# Nanobody mutations against a Stappiaceae PAS domain-containing protein

The starting design was a 117-residue nanobody that sat against its target, a PAS domain-containing protein from Stappiaceae, using its CDR loops and part of its framework. All structures and outcomes here were computed, and no affinity was measured.

Target: MSNNTFVEPLPLSNVESGLAGERAQFLLNTWKDNSGVMIRDSRMTKLSPWLLLTLPSAEPGDVPKITFAGNQTTFRRFFPHALDSEAQKPATSFLPSVYRKGVADAYQTAIRGEPWLDIQRTGNRLGAGVPDMTLQRLLVRFETRSGIVRIFCLMELLEIHEQRDLSDHTRHPHYCPQKPDWHPAYQAMVPPMSERCARIG

Starting nanobody: QVQLQESGGGLVQPGGSLRLSCAASGSLSNFLLIGWYRQAPGKQREPVAISISEDNINYAEPVKGRFTISRDNAQNKVYLQMNSLKPEDTAVYYCWLIGRRPIRQSWGQGTQVTVSS

Computed backbone of the complex, before any changes:
């Protein structure tokens, strides 16, 4: 029963060429240019609203623990309180096990240091109230000079299949995090307060 | 298993035009992504155009404004209109699809496009 019918790997050349989007191209190029070492770069800070970061370890068949999710991520859109300190359960528990099992293998590849690109059609696997979506996922592994490793997940929402979304507001919400929930070694990902509440469009 | 067959390649002068066609053995409504790749001699295969939906189409920078992807659902065909062709467009062009169930890539056999004077 390990047949994964909703996730398909894609060629990384889609990212290199820009066809997987400008955010993905920047992320992968930054990874390549720095050999996977996280460096101080204001452009990485400006990308952080769209990034989800995880620990670099997970049980086989499961996803790693989420340590940060930017305000523009699909995760925050559909699970907005999963990382609140008052949530009383791990953020990954908001993802149904059928979804976690299906997306888990790519994290093992990323943990080994190989960038990974895929496309997903979620169906009903994210639970009641979450629409069927087509998602693109780029995973890359970064390490700080002090040895702190995180897996960077850039998830692009390509299409919502069961929702008529006639408002552009749901695609470009304000980035305004009130309580940061990231490891201090990744402080460079946090934009200055003056930029946190700007509309991102 | 979906079978893809390209046609419409050939020899053309710089500045000329060609229209590539891709015939699919299944209905195009059963596919998530539709696209074209190309492979020049001695180079890796690269994407040219990817249609995520009728309103969401991404083109590689070297072909923006010159190439147009389109589809005909009634005939189960995908097209690539190539205008203002340049010698660097010389390559084998491949039709590419991502199916719905299972989510799986399918590739055509390729059609040669040669742009030379």
């Amino acid at each position: 029963m390990s047949n994964n019918t909703f996730v398909e790997p894609l060629p990384l050349s889609n990212v290199e060429s820009g066809l997987a989007g400008e955010r993905a191209q920047f992320l992968l190029n930054t990874w390549k240019d720095n050999s996977g070492v996280m460096i101080r770069d204001s452009r990485m800070t400006k990308l952080s609203p769209w990034l989800l970061l995880t620990l670099p370890s997970a049980e086989p068949g499961d996803v790693p623990k989420i340590t940060f999710a930017g305000n523009q991520t699909t995760f925050r859109r559909f699970f907005p309180h999963a990382l609140d300190s008052e949530a009383q359960k791990p953020a990954t528990s908001f993802l149904p096990s059928v979804y976690r099992k299906g997306v888990a293998d790519a994290y093992q590849t990323a943990i080994r240091g190989e960038p990974w690109l895929d496309i997903q059609r979620t169906g009903n696997r994210l639970g009641a109230g979450v629409p069927d979506m087509t998602l693109q996922r780029l995973l890359v592994r970064f390490e700080t000079r002090s040895g702190i490793v995180r897996i960077f997940c850039l998830m692009e929402l390509l299409e919502i299949h069961e929702q008529r979304d006639l408002s552009d507001h749901t695609r470009h919400p304000h980035y305004c995090p009130q309580k940061p929930d990231w490891h201090p070694a990744y402080q460079a990902m946090v934009p200055p307060m003056s930029e946190r509440c700007a509309r991102i469009g | 298993q979906v079978q893809l067959q390209e046609s419409g390649g050939g020899l053309v002068q710089p500045g000329g035009s060609l229209r590539l066609s891709c015939a699919a053995s299944g209905s195009l409504s059963n596919f998530l992504l539709i696209g074209w790749y190309r492979q020049a001699p001695g180079k890796q295969r690269e994407p040219v155009a990817i249609s995520i939906s009728e309103d969401n189409i991404n083109y590689a920078e070297p072909v923006k404004g010159r190439f147009t992807i389109s589809r005909d659902n009634a005939q189960n065909k995908v097209y690539l209109q190539m205008n203002s062709l340049k010698p660097e467009d010389t390559a084998v062009y491949y039709c590419w699809l991502i199916g719905r169930r299972p989510i799986r890539q399918s590739w055509g056999q390729g059609t040669q496009v040669t742009v030379s004077s």

Numbering is sequential along each chain, without an antibody scheme. The nanobody's CDR3 ran along the target's N-terminal stretch, with W96 and I98 against target L10, R104 paired with target E8, and Q105 hydrogen-bonded to target E8 and P9. Framework Y37 hydrogen-bonded to target N14, while P47, I50 and N58 gathered around target L19. Binder L33 and I52 covered target I119 and L158, respectively.

Each variant was made from, and compared with, the best design so far, called the template.

## I103->L

Predicted binding was essentially unchanged. In CDR3, I103 had rested against target F6, E8 and R121, whereas leucine met V7, E8, I119 and Q120. Moving the branch point of this hydrophobic side chain apparently traded one set of neighbours for an equivalent one. The template kept isoleucine.

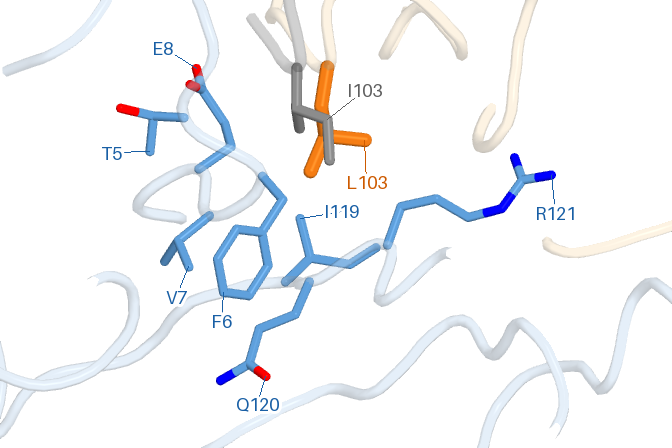
I103->L near target F6, E8, I119 and R121, with the old side chain in gray, the new one in orange and target residues in blue. Dashes in these pictures mark polar contacts in a single prediction; the text goes by what most predictions agree on, which may be fewer bonds.

## W96->Y

This variant was expected to be a much weaker binder. The CDR3 tryptophan had lain against target L10, and with tyrosine the complex could not be modelled reliably. A smaller, more polar ring may have covered that leucine less well.

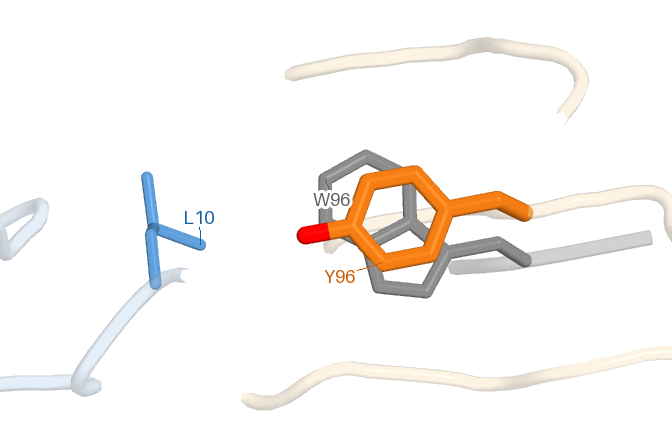
W96->Y beside target L10.

## Q105->R

The predicted effect was strongly negative. Q105 in CDR3 had bonded to target E8 through its backbone and also hydrogen-bonded to the backbone of target P9. The arginine variant had no dependable placement. Arginine can donate hydrogen bonds too, but it is longer and charged, and probably did not suit the geometry that glutamine's amide satisfied.

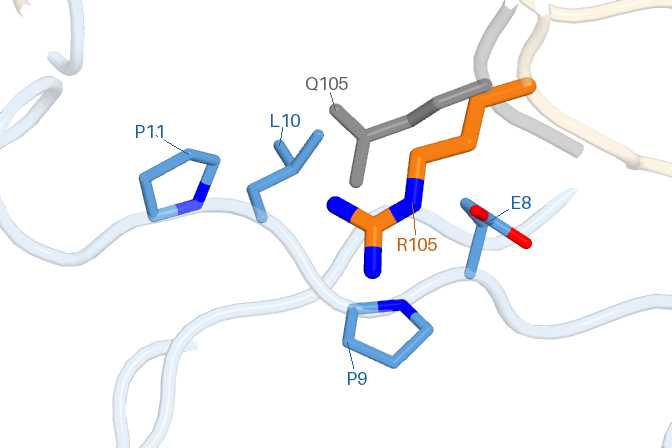
Q105->R with target E8, P9, L10 and P11.

## R104->I

This mutation was neutral for predicted binding. It removed a CDR3 salt bridge to target E8, which isoleucine only grazed. Meanwhile, binder Q105 gained a hydrogen bond to E8, and binder I103 shifted from target R121 to I119. The salt bridge therefore looked dispensable, perhaps because Q105 compensated. The template stayed as it was.

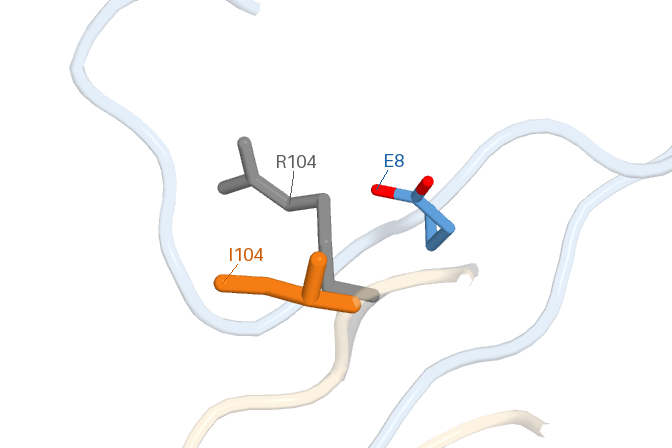
R104->I beside target E8, with the old binder laid onto the new pose.

## I103->H

Histidine at 103 was predicted to impair binding. Isoleucine's contacts with target F6, E8 and R121 gave way to an uncertain pose. Since leucine had been tolerated, a flat, polar ring was plausibly a poor substitute for a branched aliphatic group.

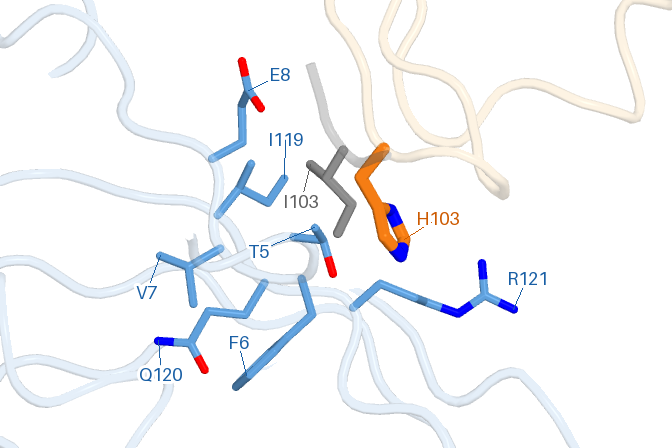
I103->H among target F6, E8, I119 and R121.

## Q105->M

The methionine variant was a poorer predicted binder and yielded no trustworthy model. Methionine is roughly glutamine's size but cannot donate a side-chain hydrogen bond to the backbone of target P9. Taken with the arginine result, this suggested that the position needed both the right reach and a polar tip.

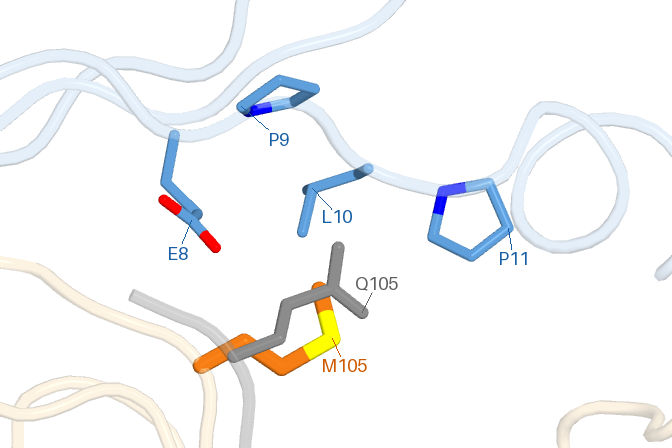
Q105->M with target E8, P9, L10 and P11.

## I98->T/R100->P/R101->G

Together, these CDR3 mutations were predicted to impair binding severely, and the pose became unreliable. I98 had touched target L10, R100 had sat near the like-charged target R121, and R101 had lacked a consistent partner. Proline restricts a backbone and glycine loosens it, so the loop may have changed shape, though no single mutation could be blamed.

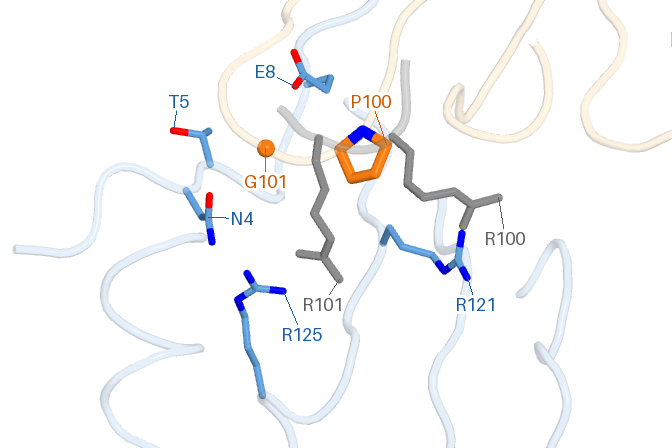
R100->P and R101->G near target T5, E8, R121 and R125.

## N56->Y/Y59->Q/R100->Y

The predicted effect of this set was negative. In CDR2, N56 and Y59 had only brushed target L158 and L19, respectively. Replacing R100 removed a positive charge near target R121, which might seem helpful, yet the variant could not be placed with confidence. The old contacts did not explain the loss.

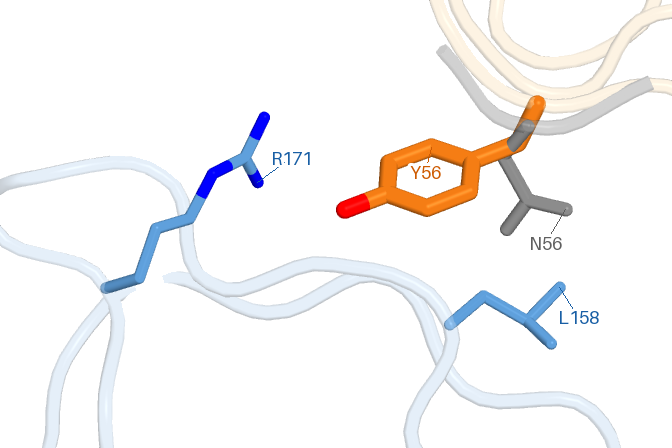
N56->Y near target L158 and R171.

## I103->K

Lysine here was expected to make a far weaker binder, and no credible pose emerged. It might have paired with target E8, but isoleucine's other neighbours had been target F6 and the positively charged R121. Losing branched hydrophobic bulk while adding charge was a likely cause.

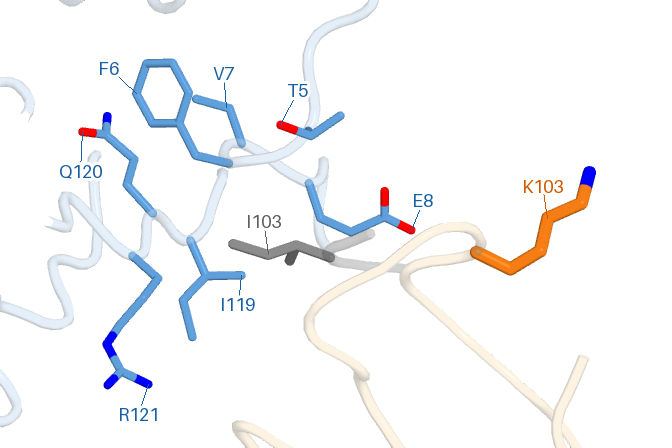
I103->K near target F6, E8 and R121, with the variant laid onto the earlier design's pose.

## L32->F

This CDR1 mutation gave a poorer predicted binder. L32 had made only glancing contact with target R121 and T134, and phenylalanine left the binding mode uncertain. Light contact need not mean spare room, and the rigid ring may have been too bulky.

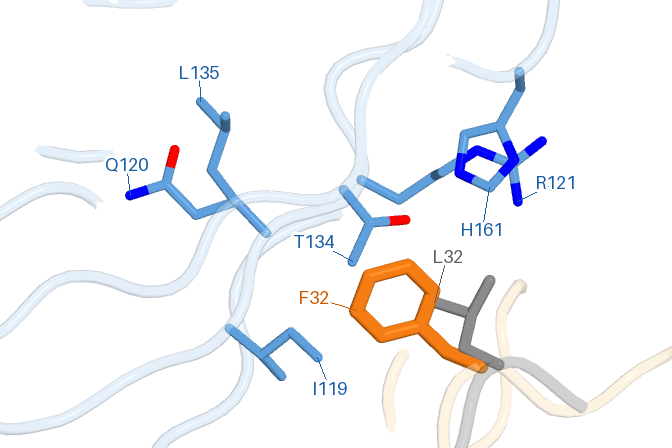
L32->F near target I119, R121 and T134, with the variant laid onto the earlier design's pose.

## L32->M

Methionine left predicted binding about where it was. It settled against target I119 and R121, a fuller contact than leucine's light touch on R121 and T134. A flexible chain seemed to fit where a ring had not, but the added contact brought no clear benefit, and L32 stayed.

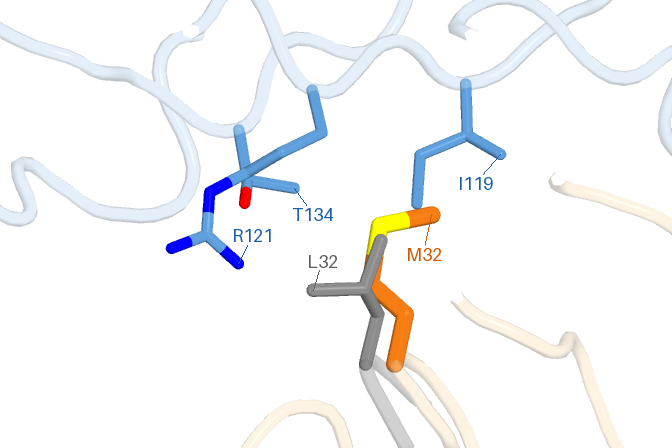
L32->M with target I119, R121 and T134.

## I103->A

The predicted effect was large and negative, with no reliable complex. A methyl group could hardly fill the space that isoleucine had occupied among target F6, E8 and R121. Because alanine adds neither charge nor polarity, the result suggested that side-chain volume itself mattered here.

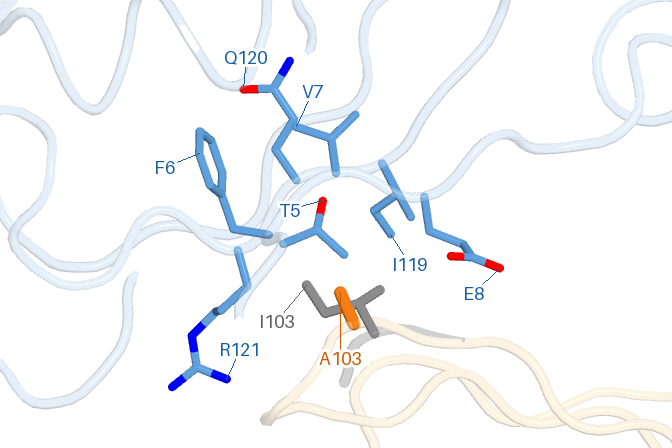
I103->A among target F6, E8, I119 and R121.

## I52->V/I98->Y/R104->S

This combination was a much poorer predicted binder, and its placement was unresolved. It shortened the CDR2 side chain against target L158, put a large ring where I98 had met target L10, and removed the salt bridge to target E8. That bridge had been expendable in R104->I, so the other mutations were the likelier suspects, but none was isolated.

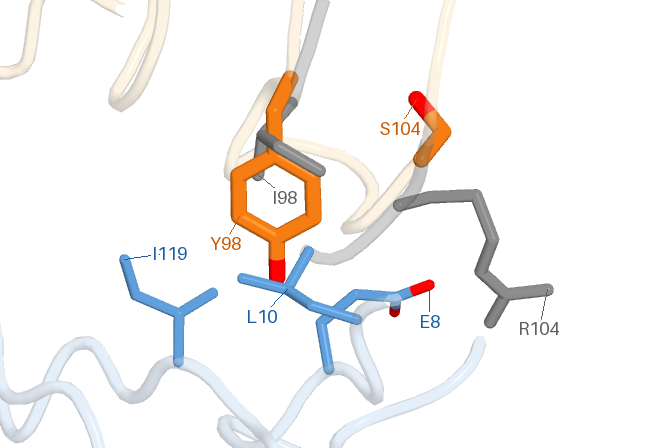
I98->Y and R104->S with target E8, L10 and I119.

## L32->D/R100->K/I103->E

These mutations were predicted to impair binding heavily and gave no convincing pose. Acids replaced two hydrophobic residues that had lain near target R121, while lysine preserved the positive charge at 100. Glutamate at 103 would also have neighboured target E8. The outcome fitted that position's apparent preference for aliphatic groups, although the other changes could have contributed.

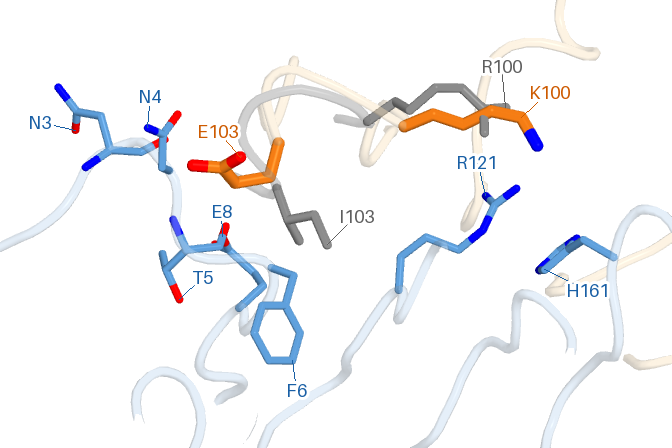
I103->E and R100->K near target F6, E8, R121 and H161.

## N58->R

This variant was expected to be a much stronger binder. In CDR2, N58 had leaned on target L19 and hydrogen-bonded to its backbone. Arginine kept both interactions and also reached target E156 to form a salt bridge. Elsewhere, binder I103 picked up contact with target I119.

The gain probably came from arginine's length, which let it add a charge pair without giving up what asparagine had provided. This variant became the template.

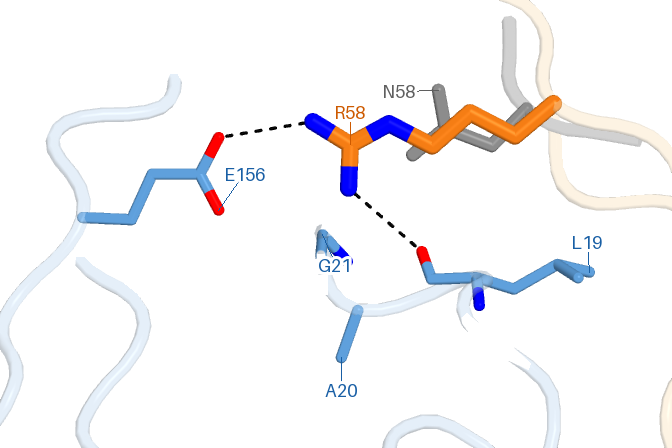
N58->R with target L19, A20, G21 and E156.

## I98->V

On the R58 template, valine at 98 was predicted to improve binding. Isoleucine had pressed against target L10, while the shorter valine only skimmed L10 and I119, so direct contacts did not account for the gain. Removing one carbon may have let CDR3 settle more comfortably. V98 was carried forward.

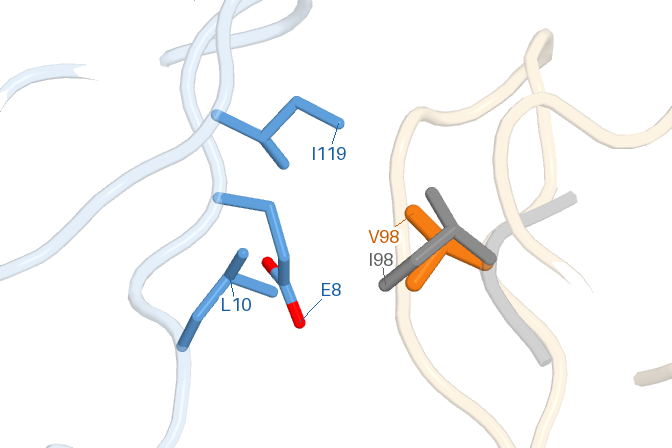
I98->V with target E8, L10 and I119.

## L32->I

There was no appreciable predicted effect. In the current template, L32 lay against target I119 and R121, and isoleucine retained only the I119 contact. Like methionine, it suggested that this position accepted different aliphatic shapes. The template kept leucine.

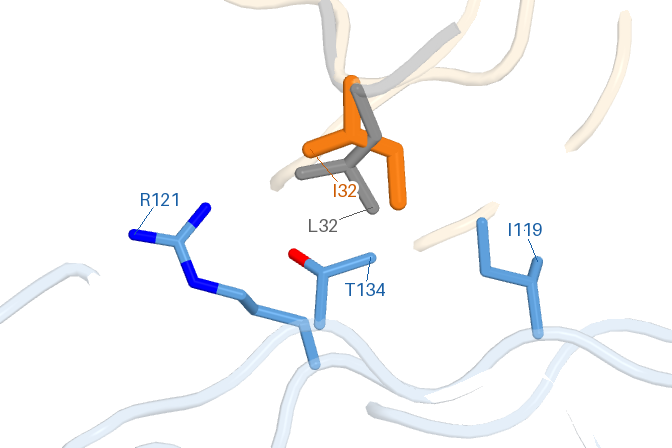
L32->I with target I119, R121 and T134.

## L32->I/P102->S/I103->L

This set was a better predicted binder and became the template. Binder residue 32 moved from target I119 and R121 to E159. S102 lightly touched target T5, where proline had had no steady partner. L103 kept target E8, I119 and Q120, lost F6 and V7, and gained R121.

Binder R100 changed roles without being mutated. Its unfavorable proximity to the charge of target R121 disappeared, and it now hydrogen-bonded to R121 through its backbone, formed a salt bridge with target E159 and lay against target H161. The W96 contact with target L10 and the R104 salt bridge to target E8 were lost.

Removing proline may have freed CDR3 to rearrange. However, P102->S was never tried alone, and although the other two mutations had been neutral singly (I103->L on an earlier template), the gain belonged to the combination.

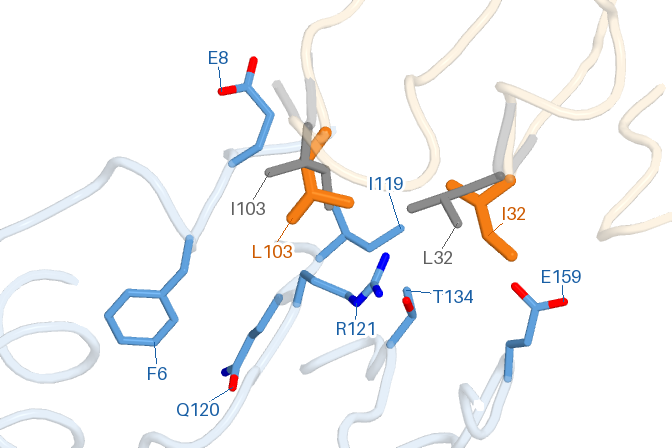
L32->I and I103->L with target E8, I119, R121 and E159, with the old binder laid onto the new pose.

## The resulting design

The best design overall carried L32->I/N58->R/I98->V/P102->S/I103->L. It was expected to be a far stronger binder than the start, and its interface was modelled with confidence.

Final nanobody: QVQLQESGGGLVQPGGSLRLSCAASGSLSNFILIGWYRQAPGKQREPVAISISEDNIRYAEPVKGRFTISRDNAQNKVYLQMNSLKPEDTAVYYCWLVGRRSLRQSWGQGTQVTVSS

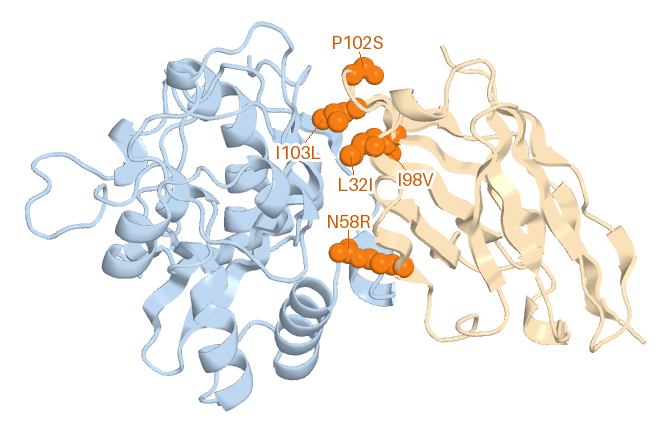
The whole final complex, with the target in pale blue, the binder in pale orange and the side chains that differ from the start as orange spheres.

## What this target wants from a binder

The predictions favored hydrophobic cover for target L19, I119 and L158, supplied by binder P47, I50, L33 and I52, alongside Y37's hydrogen bond to target N14. These contacts persisted from start to finish, though none was probed by a single mutation.

They also favored arginines that could reach the target's glutamates. The clearest case was R58, which paired with target E156 while holding the backbone of target L19. R100 joined target E159 in the final pose. Not every charge pair mattered, since R104's bridge to target E8 could be lost without a predicted penalty.

In CDR3, the preferred residues were a branched aliphatic at 103, either isoleucine or leucine, and glutamine at 105 for hydrogen bonds to target E8 and P9. Valine was favored over isoleucine at 98, and serine at 102 had support only in combination. Tryptophan was preferred to tyrosine at 96, although its contact with target L10 was absent from the final model. In CDR1, position 32 accepted leucine, methionine or isoleucine.

The predictions argued against phenylalanine at 32, tyrosine at 96, arginine or methionine at 105, and small, polar or charged side chains at 103.